# Reshaping a nanobody against a LysR-family regulator

The target is a LysR-family helix-turn-helix regulatory protein from Cupriavidus, possibly just one domain of it. The site is largely helical, with hydrophobic side chains among charged ones.

Target sequence: MDQLAAMQIFTNIVDRGGCVRASEALGIPKSVIFRSIILLESQLGARLICRTTRNVRLTEEGAYYYGMCKRILSAIAEADLSEGQNQA

Starting nanobody: QVQLQESGGGLVQAGGSLRLSCAGSGRIDSSYFIAWFRQAPGKEREFVSSIRWSGTFAVYRDSVKGRFTIARDNAANAVYLQMNSLKPEDTAVYYCAAAHSNSTLNYWGQGTQVTVSS

The predicted pose of the binder on its target:
């Protein structure tokens, strides 16, 4: 699975407060959402979401990865407009 | 303050390899990540790869997966981008950038030219 797609799925789970809401927002079946997160955690070697709670809660590594994902995804969108050269 | 220095660019034949390095100094720690971007003449700057400064959470754009590897070089206090199986379309100025996970990409290097000849 593409890591950028997995990053988008993960951030949507966090932003929308759960896999069901992320599934509805992305138009992706809930089973695919679950499998994508399991695969992502395996590829990263880190647990990102606490599995033992009803609510979406991030581990410490999950909170870090979330911030990184948001910055990278935002930078990709801005880079498509050729604007990043002005930073000194 | 974080400072970044790219190195390792150059001219290489198609199918060849190069290793870029992004050396970091100042107050950079595991709360930061490094991202590589590239820009070819007349084209938009595009994301290539990123990694947490500690060496975890590597990310790649699809077109470079399997050819490029990003990793931490603890001895050099740097992040490197190993570029294998290079193609002419990889020709660009490559930039490294850094940000704290909660901020914009505020720290950019000067860029290093990579040229892949056919």

Nothing here is measured; structures and outcomes are all predictions. Numbering runs sequentially along each chain, without an antibody scheme.

Initially, binder F57 lies against target L44, A46, L48, E61, Y64 and Y65, while binder F33 covers target M68, R71 and I72. Framework residues F37 and F47 meet target I72, A75 and I76. Each design modifies the baseline, the best so far, and only improvements carry forward.

## S31A, S101G and L105Y

Binder S101 rests on target Y64 and G67, while S31 grazes target Y64 and L105 grazes A75. The predicted call on this trio is worse. The variant cannot be placed confidently, so contacts offer no explanation.

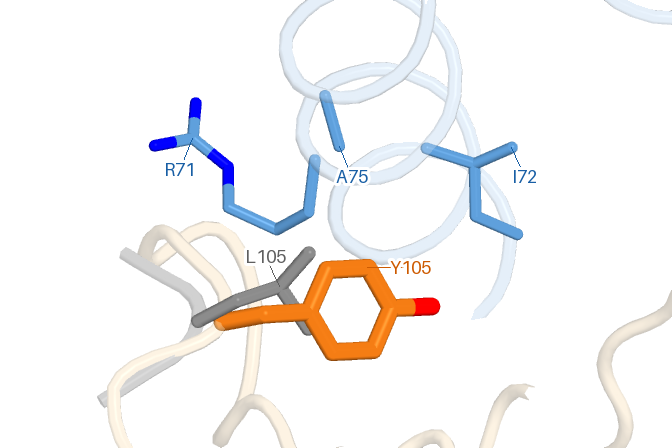
L105Y near target R71, I72 and A75, with the variant laid onto the earlier pose (old side chain gray, new orange, target blue). Each close-up shows one of several predicted models, with close polar atoms joined by dashes; the text counts only contacts that most of the models share.

## Y32N and R52A

Binder R52 leans on target Y64, which Y32 only brushes. Affinity is estimated to be lower than the baseline's. No reliable pose emerges, and neither change can be blamed alone.

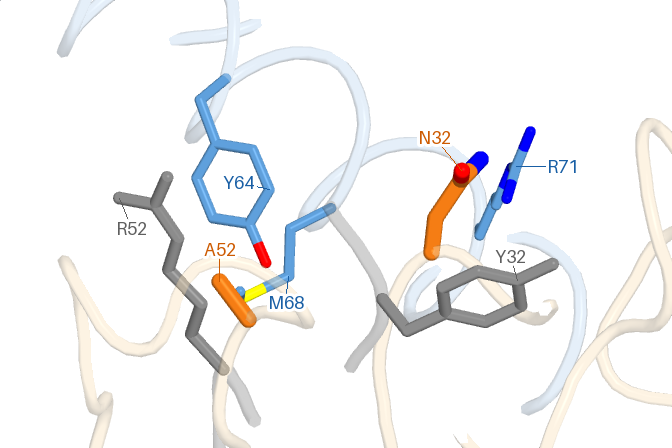
R52A and Y32N beside target Y64, M68 and R71.

## F57A and S103G

Binder F57 fills the patch around target L44 and Y65, and S103 skims target R71. This form is modelled to perform worse than the baseline. Its placement is uncertain, but alanine plausibly leaves bare much of what the ring covered.

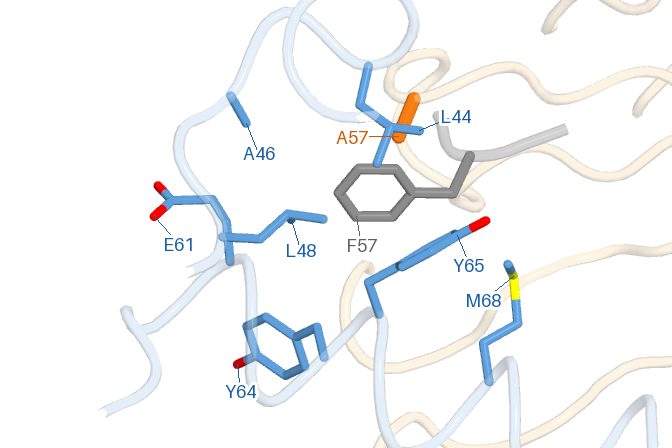
F57A among target L44, A46, L48, E61, Y64 and Y65.

## A99L, H100N and N106T

Of these CDR3 residues, only H100 reaches the target, lightly, at R71. The computed verdict is better, making this the baseline.

Binder L99 now lies against target R71, while N100, T104 and T106 hydrogen-bond to it, the first two through backbone. Arginine offers both a greasy stem and several hydrogen-bond donors, so enclosing it probably explains the joint gain.

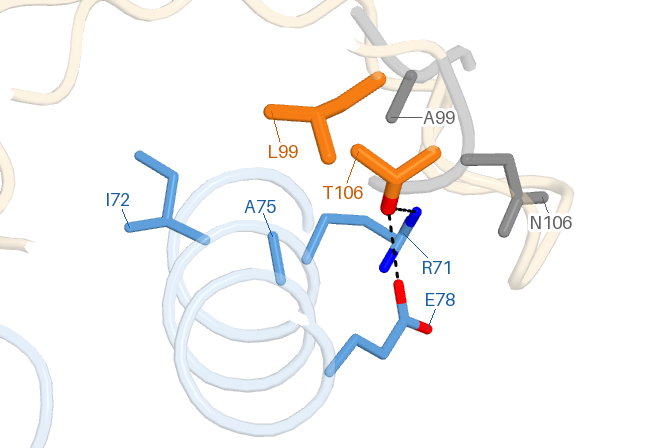
N106T and A99L near target R71, A75 and E78, with the old binder laid onto the new pose.

## R52G and N102Y

Binder R52 sits against target Y64, whereas N102 has no steady partner. Estimated affinity rises above the baseline's, and both changes are kept.

The pose shifts: G52 makes only glancing contact, but binder Y102 settles on target Y64 and binder Y32 gains a backbone hydrogen bond to it. The new ring may compensate for the arginine's lost packing.

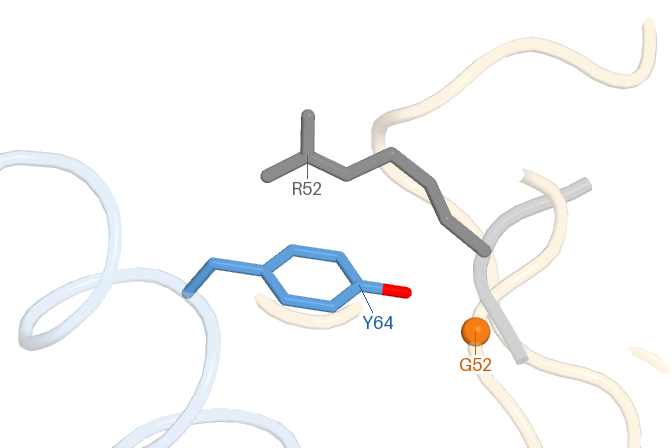
R52G beside target Y64.

## A58Y, L99Q and L105G

Binder A58 and L105 make backbone hydrogen bonds to target Q3 and R71 respectively, and L99 contacts target R71 and L81. In prediction, this form performs far worse than the baseline.

Y58 keeps its bond, but Q99 loses target L81 and G105 loses the bond to R71. Removing both leucines may loosen CDR3.

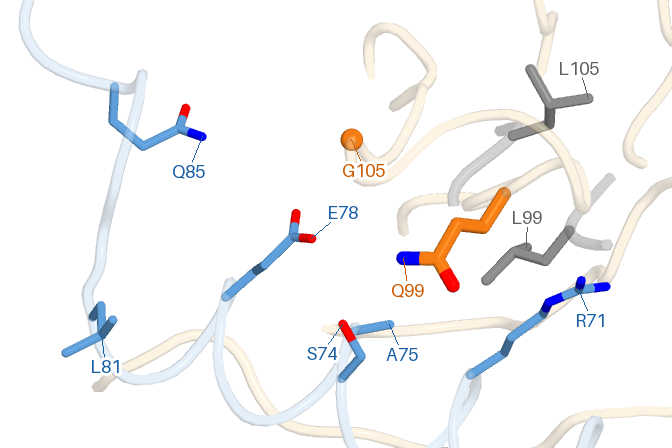
L99Q and L105G with target R71, E78 and L81.

## S30R, F57N and Y102E

All three binder residues meet target Y64: S30 faintly, Y102 closely, and F57 as part of its broad patch. The predicted call is far worse. There is no dependable pose, though trading two rings for polar groups probably sacrifices hydrophobic packing.

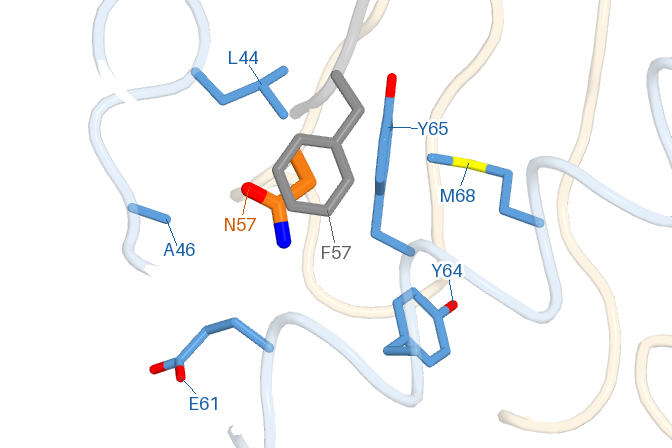
F57N among target L44, A46, E61, Y64, Y65 and M68.

## S31K, S50L and G52Y

These small binder residues only graze the target, around Y64, M68 and I72. Affinity is estimated to fall far below the baseline's. Crowding by three larger side chains is conceivable, but no trustworthy pose shows it.

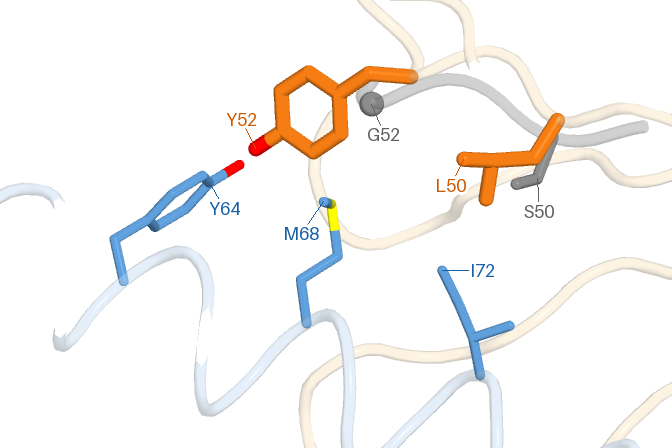
G52Y and S50L near target Y64, M68 and I72.

## G52R, A58T and S103D

Binder G52 brushes target Y64 and M68, while A58 and S103 form backbone hydrogen bonds to target Q3 and R71. As modelled, this form probably performs worse than the baseline.

In a shifted pose, R52 regains target Y64 and D103 keeps its bond, but binder T58 and Y32 lose theirs. Those losses may outweigh the restored packing.

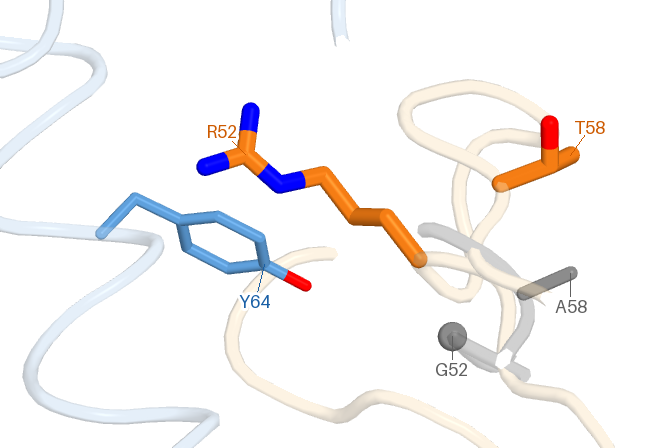
G52R and A58T with target Y64.

## S101D and Y102D

Binder S101 and Y102 both lie on target Y64, with S101 also covering target G67. The computed verdict is far worse.

D101 merely skims target R71, D102 has no stable contact, and binder Y32 loses its hydrogen bond. Carboxylates are costly to bury and seem ill suited to this uncharged surface.

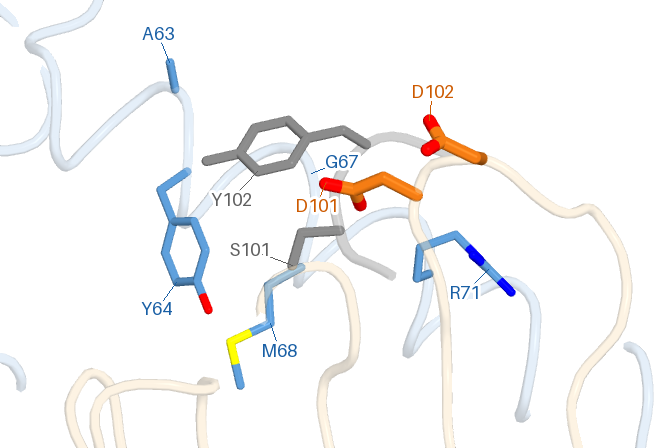
S101D and Y102D near target Y64, G67 and R71.

## S31F, F33M and F57M

Binder S31 grazes target Y64, F33 covers target M68, R71 and I72, and F57 occupies its usual patch. Predicted affinity is far lower than the baseline's. No pose is convincing; flexible methionines may be poor substitutes for flat, rigid rings.

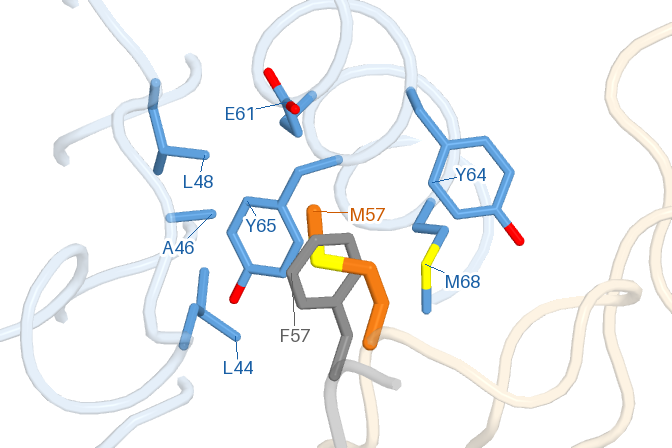
F57M among target L44, E61, Y64, Y65 and M68.

## S30L, Y102E and T106I

Binder Y102 rests on target Y64, S30 brushes it, and T106 hydrogen-bonds to target R71. This form is expected to perform worse than the baseline.

The pose moves, L30 stays peripheral and E102 disengages. I106, lacking a hydroxyl, lies against target A75 instead, which apparently does not repay the lost ring contact and hydrogen bond.

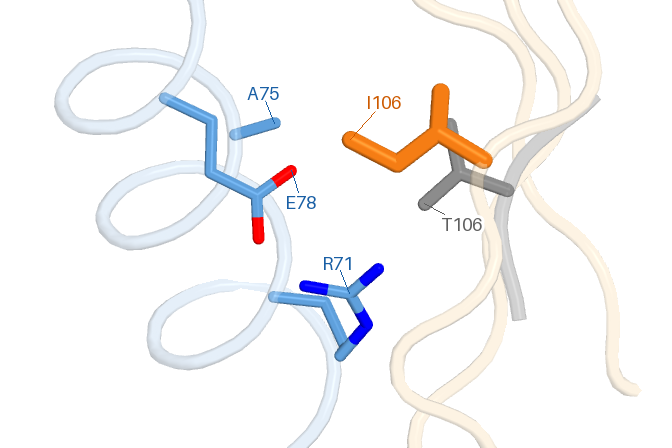
T106I near target R71, A75 and E78, with the old binder laid onto the new pose.

## S30P, V59A and Y107D

Binder V59 sits against target Q3 and M7, while S30 and Y107 just reach target Y64 and Q85 respectively. The predicted call is worse.

A59 scarcely reaches valine's partners, D107 has no steady contact, and binder N100 loses its bond to target R71. Thinner packing and a disturbed CDR3 could both contribute.

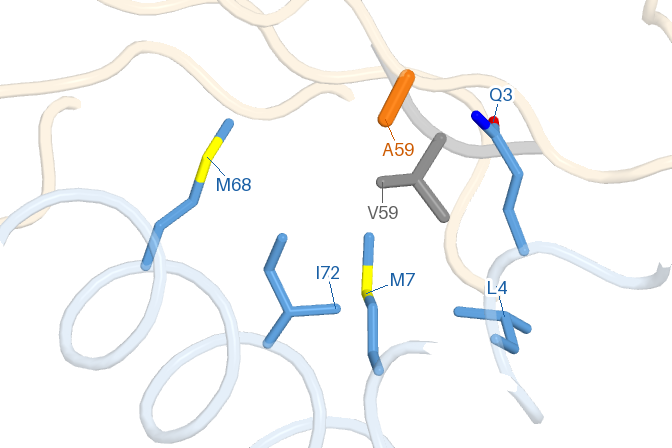
V59A with target Q3, L4 and M7.

## G52R, A58T and S101L

Binder G52 skims target Y64 and M68, A58 hydrogen-bonds to target Q3, and S101 contacts target Y64 and G67. Estimated affinity is far higher, and this becomes the baseline.

The pose shifts, and L101 spans target Y64, G67 and M68. R52 lies along target Y64 with a backbone hydrogen bond, while T58 gives up the bond to Q3. Leucine plausibly fills the hollow that glycine leaves on the target helix. The earlier G52R and A58T design points the same way, although its S103D clouds the comparison.

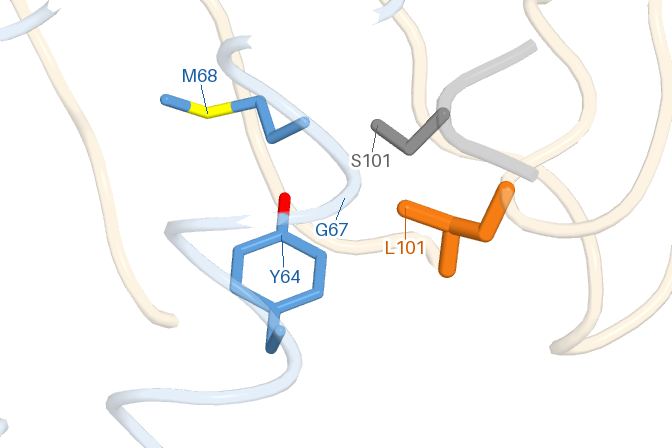
S101L against target Y64, G67 and M68.

## R52M, F57M and V59R

Binder R52 holds target Y64, F57 covers target L44, E61, Y64 and Y65, and V59 meets target Q3 and M68. The computed verdict is far worse. With no credible pose, the lost ring and the bulky charge replacing valine are only suspects.

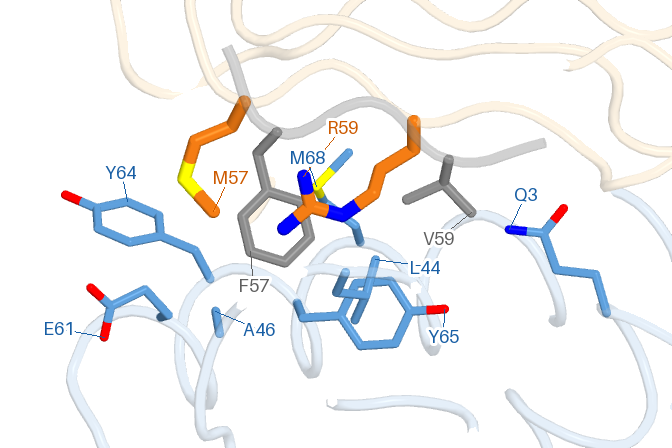
F57M and V59R near target Q3, L44, Y64, Y65 and M68.

## F33W, F57M and L105Y

Binder F33 spans target Y64, M68, R71 and I72, F57 fills the neighbouring patch, and L105 makes a backbone hydrogen bond to target R71. Affinity is estimated to be far below the baseline's. The variant cannot be reliably placed. F57M and L105Y both recur from losing designs, but neither is tested alone.

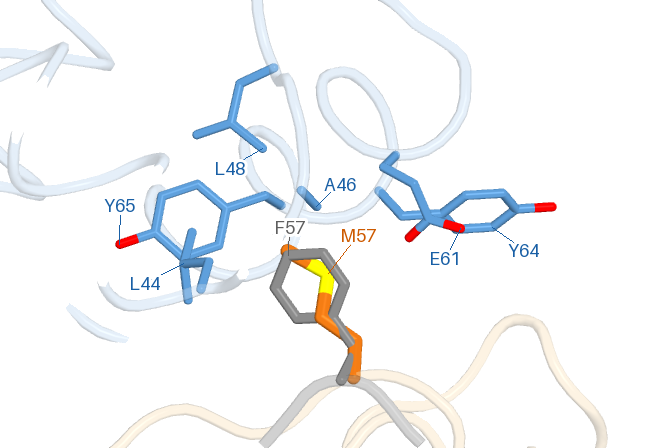
F57M among target L44, A46, L48, E61, Y64 and Y65.

## F33D and R52H

Binder F33 and R52 share target Y64, with F33 extending across target M68, R71 and I72. This form is predicted to perform far worse than the baseline.

D33 forms a salt bridge with target R71 but abandons the ring's other partners. H52 contacts target Y64 and M68 without the hydrogen bond. The charge pair seemingly cannot make up for these losses.

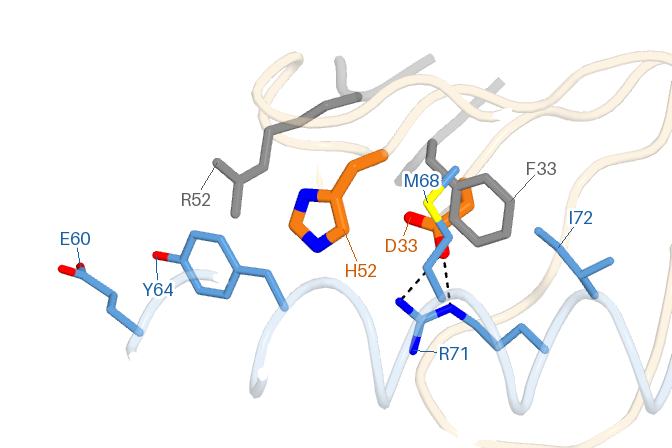
F33D and R52H with target Y64, M68, R71 and I72.

## What this target wants

The best design comes from the G52R, A58T and S101L step and is predicted to bind far better than the start. It carries A58T, A99L, H100N, S101L, N102Y and N106T, with R52 restored.

Final sequence: QVQLQESGGGLVQAGGSLRLSCAGSGRIDSSYFIAWFRQAPGKEREFVSSIRWSGTFTVYRDSVKGRFTIARDNAANAVYLQMNSLKPEDTAVYYCAALNLYSTLTYWGQGTQVTVSS

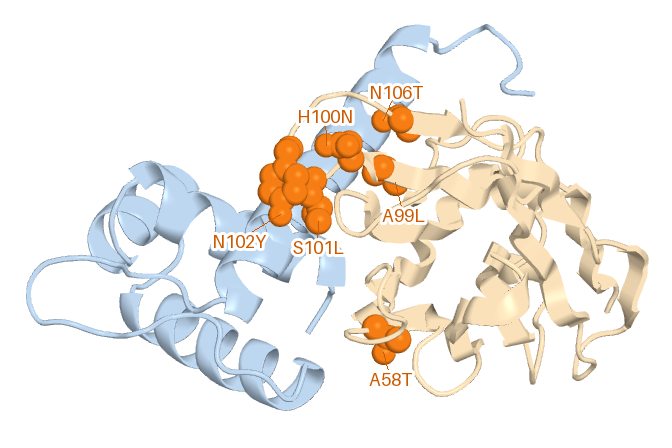
The final complex, with the target pale blue, the binder pale orange and side chains that differ from the start as orange spheres.

Because changes always come in groups, individual preferences are inferences. The predictions favor phenylalanine at binder positions 33 and 57, covering the hydrophobic surface around target Y64, and leucine at 101 over target G67. Binder F37, F47 and V59 extend that nonpolar face. They also favor a CDR3 that wraps target R71, with L99 packing, a hydroxyl at 106, and backbone hydrogen bonds from 100 and 103 to 105.

Binder position 52 depends on context, since arginine and glycine each appear in improvements. Tyrosine looks preferable to an acid at 102, although it is not among the main final contacts. The predictions argue against replacing F33 or F57, putting carboxylates at 33, 101 or 102, and giving up hydrogen bonds to target R71.